The target is a septal ring lytic transglycosylase RlpA family protein from Legionella, possibly a single domain of it.

Target sequence: MYAMTAAHPTLPFATRVRVKNLNNGRTILVRITDRGPFLSNRIIDLSFAAAKKLGIKGIAPVEIEVV

Starting antibody Fv, numbered sequentially along each chain: VH: QVQLQQSGSELVRPGASVKLSCKASGYIFIGSKMHWVKQRPGQGLEWIGTIDPYRLYAYYDEKFKNKATLTVDTSSSTAFMQLSSLTSEDSAVYFCTRESVDDDPFFLFAYWGQGTLVTVSA VL: QAVVTQESALTTSPGETVTLTCRSSTGAVTESNFPNWVQEKPDHFFTGLIGDTSNRVPGVPARFSGSLIGHKAALTITGAQTEDESVYFCALKYDTISVFGGGTKLTVL

Co-folded model of the target and the binder:
């Protein structure tokens, strides 16, 4: 089973994370494959496809859960 | 099908700069990071750096931070690497290679360009 | 700086099973290093073989498999063929950078 990807400042690579868009209630499963974001109050940066599937343009409030 | 077409050979003088290109087709350009790799005879492969055309940031190996600059032009689906202050140590074949992040499975170096020979002549 | 180490050369015969290994100077190789394997054929022709430890790039023959064995990444060729004579590189990701091994020259006699 393959998963979409994201960047996280500290989680181990290959960690699976469920991400919920708090604006629309959509969820996706991603794997951590990169570092960042390192600035501001962003907690995760989604790949292009992950952001599109989650219905995010720009910045949105999300909730993350390590699976 | 994924294709990475690199620019032609370069013959340059020491101290000059050169900008290499890598035109991508067959996938969504901003969906994948692009890596650059150096190969000198007898030296194997050296990873130079990567650029994320969606997030518009780049990471470099420490050896190349003051040598290489990675950029993209998303309107033409083209990645670029500029090499500055060229010396004989920069004579090599340079490759672009695509990371696959949005299509399963995840690959760092699945698809390769044909390489660009850079020759720095004294 | 991490060093990625591979056998410099291996010899096999058509039909034999051969395993190439990829070791990290920083410790055990894990899935968090996203082990990748790349083949170099003559005249600087590079193709990806394996990524994410064990996933074959589309079009790669089933005789190529990737795994983690004994704290190393491994590329196994089950039933080697003469066209598999090549140089094989592994690569490991360490945080934001990647490091290639020195390459293994595989000879198929």
């Amino acid at each position: 089973m393959y998963a979409m990807t994201a960047a996280h400042p500290t989680l181990p690579f290959a960690t699976r994370v469920r991400v919920k868009n708090l604006n629309n209630g959509r969820t996706i499963l991603v794997r951590i494959t990169d570092r960042g974001p390192f600035l501001s109050n962003r907690i995760i940066d989604l790949s292009f496809a992950a952001a599109k599937k989650l219905g995010i343009k720009g910045i949105a409030p999300v909730e993350i859960e390590v699976v | 099908q994924v294709q990475l077409q690199q620019s032609g050979s370069e013959l340059v003088r020491p101290g000059a700069s050169v900008k290499l290109s890598c035109k991508a087709s067959g996938y969504i350009f901003i969906g994948s990071k692009m890596h650059w790799v150096k190969q000198r005879p007898g030296q194997g492969l050296e990873w130079i750096g990567t650029i994320d055309p969606y997030r518009l940031y780049a990471y470099y190996d420490e050896k190349f931070k003051n040598k290489a600059t990675l950029t993209v032009d998303t309107s033409s689906s083209t990645a670029f690497m500029q090499l500055s202050s060229l010396t004989s140590e920069d004579s090599a074949v340079y490759f672009c290679t695509r990371e696959s992040v949005d299509d399963d499975p995840f690959f760092l170096f699945a698809y390769w360009g044909q390489g660009t020979l850079v020759t720095v002549s004294a | 700086q991490a060093v990625v180490t591979q056998e410099s050369a291996l010899t096999t015969s058509p039909g034999e099973t051969v395993t190439l290994t990829c070791r990290s100077s920083t410790g055990a190789v894990t899935e968090s290093n996203f082990p990748n394997w790349v083949q170099e054929k003559p005249d600087h022709f590079f193709t990806g073989l394996i990524g994410d430890t064990s996933n074959r790039v589309p079009g790669v023959p089933a005789r190529f498999s990737g795994s983690l064995i004994g704290h190393k990444a491994a590329l196994t060729i089950t039933g080697a063929q003469t066209e598999d004579e090549s140089v094989y590189f592994c690569a490991l990701k360490y945080d934001t950078i990647s490091v290639f091994g020195g390459g293994t020259k595989l000879t198929v006699l």

However plausible they look, all structures and binding effects here are computed, not measured.

## Step 1: light S32W

Problem: Is the light S32W variant predicted to bind more poorly than the starting design?

Solution: Yes, far more poorly. In CDR-L1, Ser32 rests against target Phe13 and hydrogen-bonds to its backbone. Tryptophan leaves no reliable model of the complex, so we can only infer that its bulky rings do not fit where a small hydroxyl does.

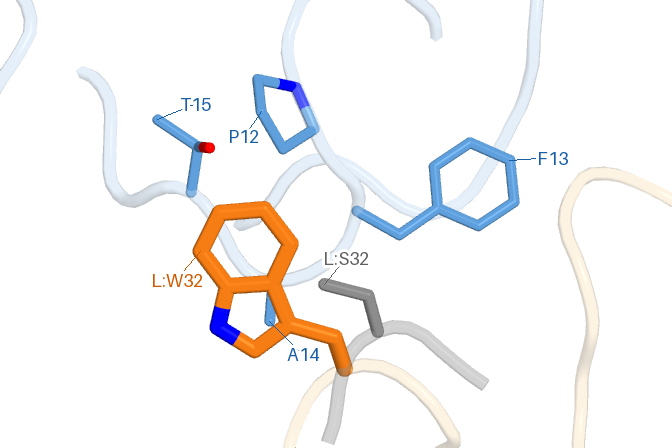
Light S32W near target Phe13 and Ala14, with the old side chain gray, the new one orange and the target blue. In every panel, a dashed line is a polar contact in that particular model; only those that persist from model to model count as bonds in the text.

## Step 2: light D52Y

Problem: Does light D52Y cost us any predicted binding?

Solution: Yes, binding is lost. Asp52 in CDR-L2 forms a salt bridge with target Arg31. The variant cannot be placed with confidence, but tyrosine lacks the negative charge for that pairing, which probably explains the loss.

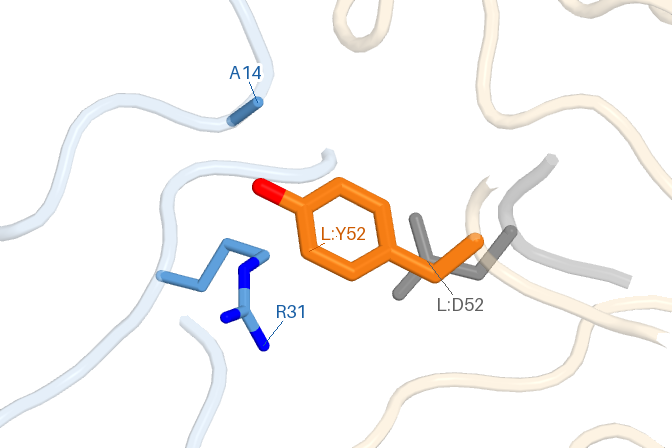
Light D52Y beside target Ala14 and Arg31.

## Step 3: heavy K33Y and Y59Q

Problem: With heavy K33Y and Y59Q, is modelled binding tightened or loosened?

Solution: Loosened, by the look of it. Lys33 in CDR-H1 makes a salt bridge with target Asp34, while Tyr59 in CDR-H2 grazes target Asp34, Arg35 and Phe38. The variant's binding arrangement is uncertain. Losing the charge pair is a plausible cause, but we cannot separate the two substitutions.

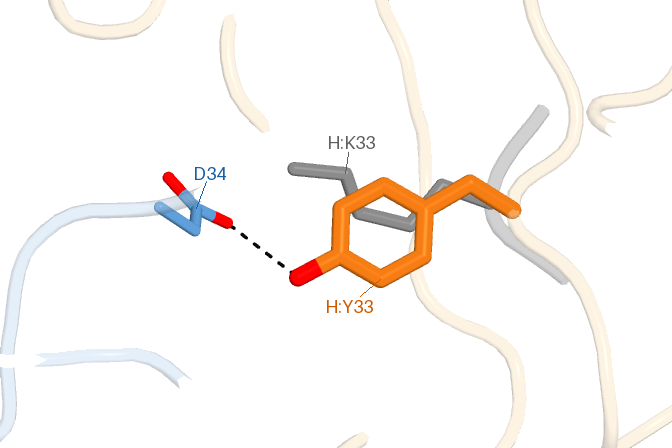
Heavy K33Y beside target Asp34.

## Step 4: light E31Q

Problem: Is light E31Q expected to give a poorer binder than the working design, still our starting sequence?

Solution: No, an equivalent one. Glutamate and glutamine both just brush target Ala14 from CDR-L1, so the charge seems unimportant. We keep Glu31.

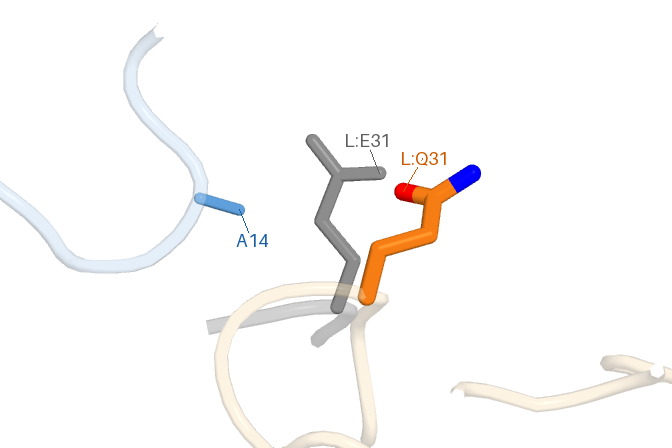
Light E31Q near target Ala14.

## Step 5: light S32Y and N55A

Problem: Do light S32Y and N55A cost us predicted binding?

Solution: Yes, binding weakens, and no dependable model of the complex emerges. Asn55 in CDR-L2 has no lasting target contact to lose. Suspicion falls on another large ring replacing Ser32 beside target Phe13, although this pair cannot prove it.

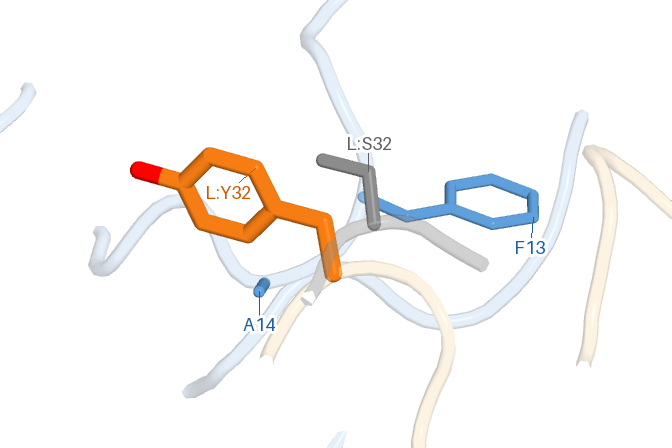
Light S32Y near target Phe13 and Ala14.

## Step 6: light E31M

Problem: With light E31M, is computed binding tightened or loosened?

Solution: Seemingly neither. Methionine skims target Ala14 just as glutamate does. Charged, polar and hydrophobic side chains fare alike, suggesting a position on the interface's fringe. The working design stands.

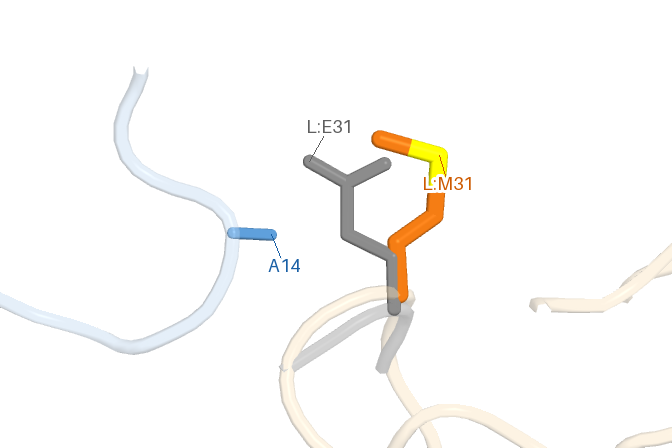
Light E31M near target Ala14.

## Step 7: heavy R55W

Problem: Is the heavy R55W variant a poorer predicted binder than the working design?

Solution: No, it is a better one. Arg55 in CDR-H2 lies against target Asp45 and hydrogen-bonds to the backbone of target Asp45 and Leu46. Tryptophan gives up the Asp45 bond, keeps the other contacts and adds packing against target Arg42. A broad, neutral ring may suit this surface better than a positive charge near another arginine. We carry Trp55 forward.

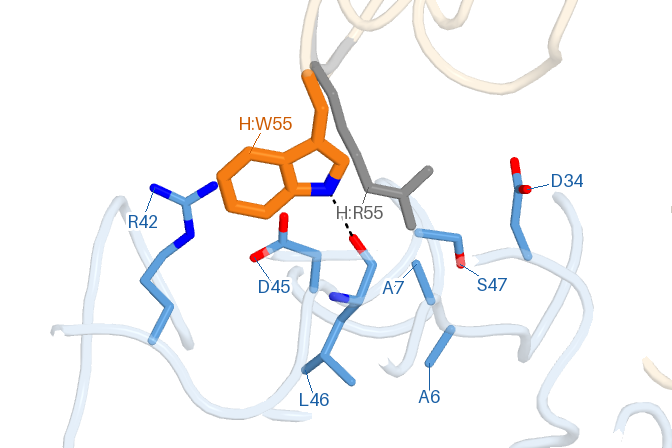
Heavy R55W among target residues including Arg42, Asp45 and Leu46.

## Step 8: heavy Y27I and light F34M

Problem: Do heavy Y27I and light F34M cost us anything in modelled binding?

Solution: Yes, a great deal, and the variant has no trustworthy placement. Heavy Tyr27 in CDR-H1 makes no persistent target contact, whereas light Phe34 in CDR-L1 nestles against target Phe13, Ala14 and Thr33. Flexible methionine may replace that flat ring poorly, though Tyr27 could also matter by supporting its own loop.

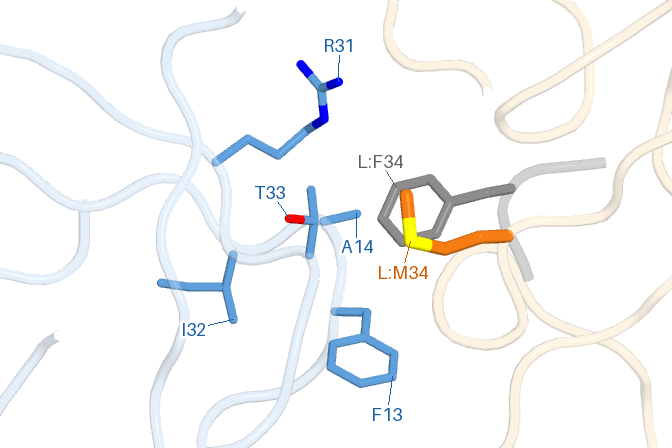
Light F34M near target Phe13, Ala14 and Thr33.

## Step 9: heavy I28T

Problem: With heavy I28T, is predicted binding tightened or loosened?

Solution: Tightened, by the look of it. Isoleucine and the smaller, more polar threonine both lean on target Phe48 from CDR-H1, so the contacts do not explain the gain. Thr28 joins the working design.

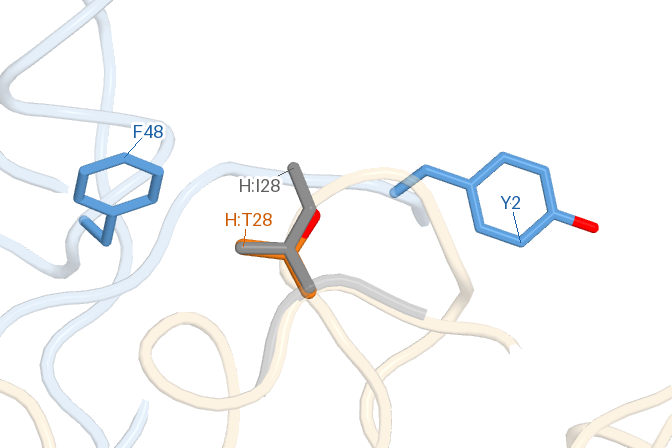
Heavy I28T near target Tyr2 and Phe48.

## Step 10: heavy W55Y and D103P

Problem: Do heavy W55Y and D103P make a poorer predicted binder than the working design?

Solution: No, a far better one. Tyr55 retains tryptophan's packing on target Asp45 and its bond to the Leu46 backbone, but trades packing on Arg42 for Leu46. In CDR-H3, Asp103 only grazes target Met4, and proline grazes Met4 and Tyr2. Next door, heavy Asp102 now packs against target Thr5 and hydrogen-bonds to its backbone.

Proline restricts backbone motion and may hold Asp102 in place, but neither substitution can be credited alone. We keep both.

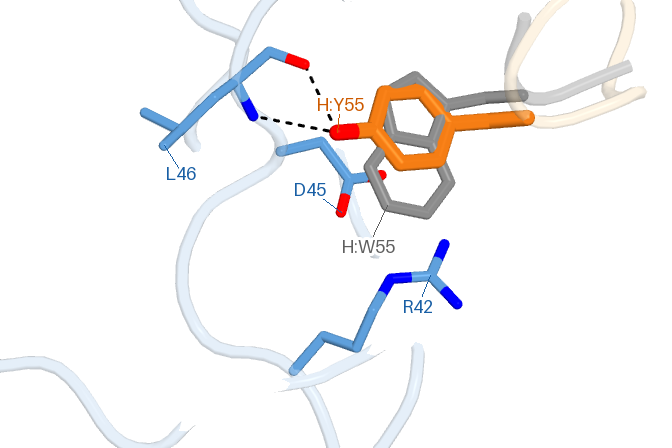
Heavy W55Y beside target Arg42, Asp45 and Leu46.

## Step 11: light S54T

Problem: Does light S54T cost us any computed binding?

Solution: No cost; binding holds. Neither side chain steadily reaches the target from CDR-L2, so the extra methyl group presumably has little to act on. Ser54 stays.

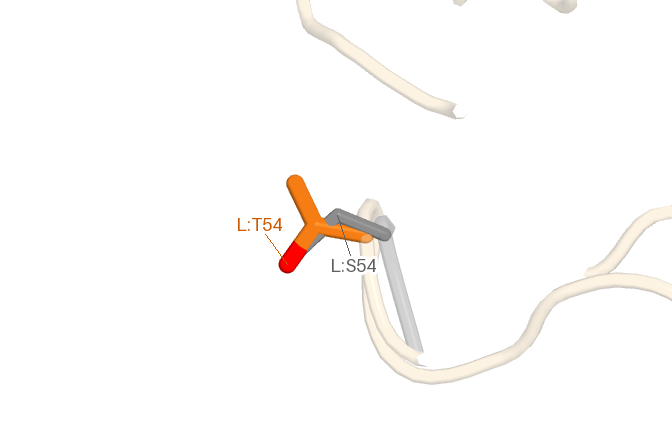
Light S54T, with no target residue close enough to be drawn.

## Step 12: heavy I30L and L108P

Problem: With heavy I30L and L108P, is modelled binding tightened or loosened?

Solution: Loosened, it appears. Position 30 in CDR-H1 still presses on target Phe48, and position 108 in CDR-H3 has no stable target contact either way. Elsewhere, light Asn55 gains packing and a hydrogen bond with target Tyr2, while light Lys93 loses a bond to the target Thr33 backbone. This hints at a shifted interface without identifying the cause. The working design stands.

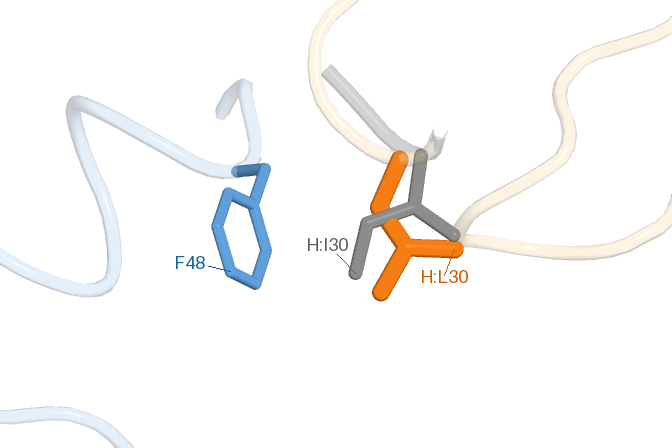
Heavy I30L beside target Phe48.

## Step 13: heavy I30L

Problem: Is heavy I30L alone expected to give a poorer binder than the working design?

Solution: No, an equivalent one. Leucine matches isoleucine in size and hydrophobicity, and either meets target Phe48. We retain Ile30.

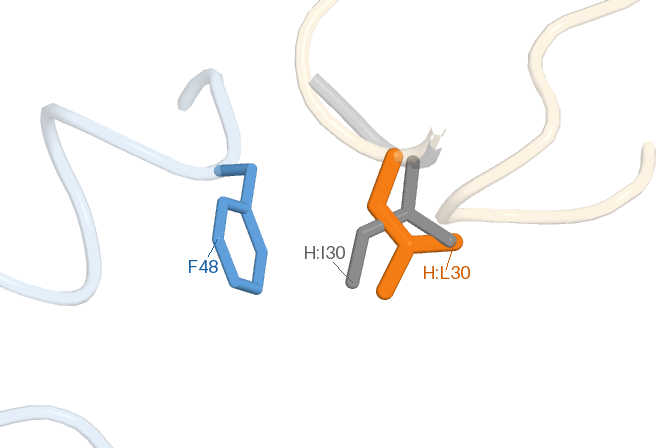
Heavy I30L next to target Phe48.

## Step 14: heavy L108P

Problem: Does heavy L108P alone cost us predicted binding?

Solution: Yes, binding is lost, which points to this substitution as the cause in step 12. Position 108 still has no regular target contact, yet light Lys93 again loses its bond to target Thr33. Heavy Tyr59 gains a hydrogen bond to target Asp34 but gives up its Arg35 backbone bond and Phe38 packing. Proline probably distorts CDR-H3 here and unsettles neighbouring loops. Leu108 stays.

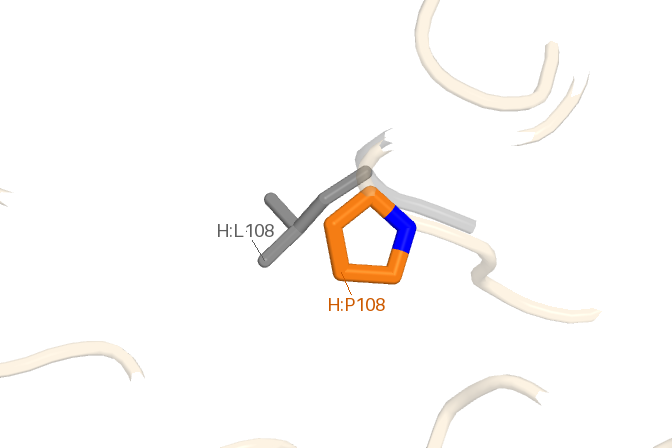
Heavy L108P, with no target residue near enough to show.

## Step 15: heavy D102L

Problem: With heavy D102L, is predicted binding tightened or loosened?

Solution: Greatly loosened, by the look of it. Asp102 packs against target Met4 and Thr5, hydrogen-bonding to Ser47 and to both the side chain and backbone of Thr5. Leucine's side chain cannot hydrogen-bond and keeps no firm contact. Heavy Tyr59 and light Lys93 also lose their target backbone bonds, though heavy Pro103 gains packing on target Tyr2. The carboxylate appears to be an anchor, and we keep it.

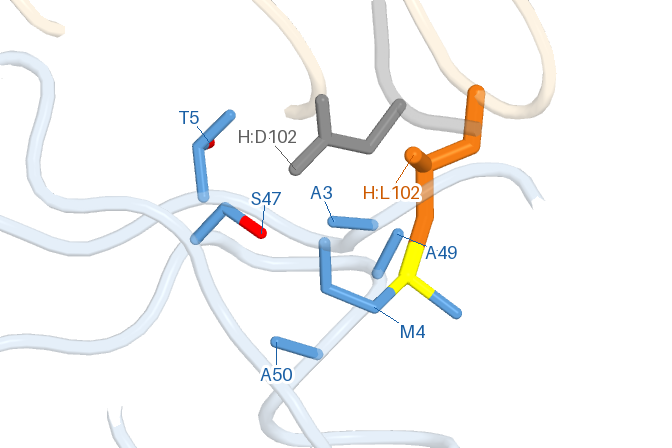
Heavy D102L among target residues including Met4, Thr5 and Ser47.

## What the target wants

The best design comes from step 10 and carries heavy I28T, R55Y and D103P. It is predicted to bind far better than the start, with a confidently modelled interface.

Final sequence: VH: QVQLQQSGSELVRPGASVKLSCKASGYTFIGSKMHWVKQRPGQGLEWIGTIDPYYLYAYYDEKFKNKATLTVDTSSSTAFMQLSSLTSEDSAVYFCTRESVDPDPFFLFAYWGQGTLVTVSA VL: QAVVTQESALTTSPGETVTLTCRSSTGAVTESNFPNWVQEKPDHFFTGLIGDTSNRVPGVPARFSGSLIGHKAALTITGAQTEDESVYFCALKYDTISVFGGGTKLTVL

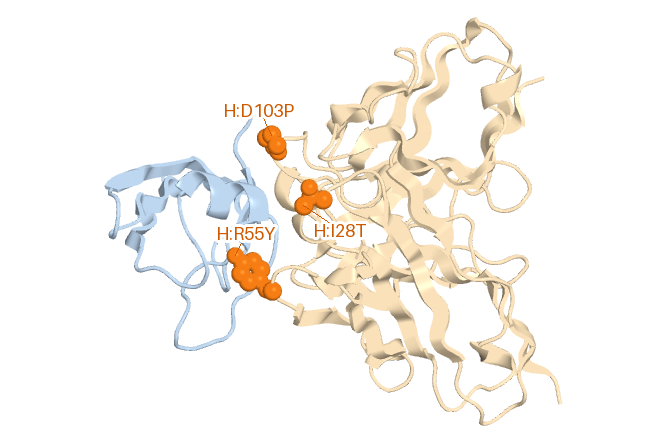
The final complex, with the target pale blue, the binder pale orange and side chains that differ from the start as orange spheres.

The predictions favor an aspartate at heavy 102, bonded to target Thr5 and Ser47, and complementary charges: light Asp52 for target Arg31, heavy Lys33 and light Lys93 for target Asp34, and light Asp95 for target Arg35. Of these, only Asp102 and Asp52 are tested singly.

They also favor an aromatic ring at heavy 55, best as tyrosine together with heavy Pro103, and a small serine at light 32 with light Phe34 beside target Phe13. Around target Phe48 they prefer threonine at heavy 28 and accept isoleucine or leucine at heavy 30, alongside the untested heavy Tyr54.

Light 31 and 54 tolerate the changes tried but offer no predicted gain. The models advise against large rings at light 32, breaking salt bridges, leucine at heavy 102 and proline at heavy 108.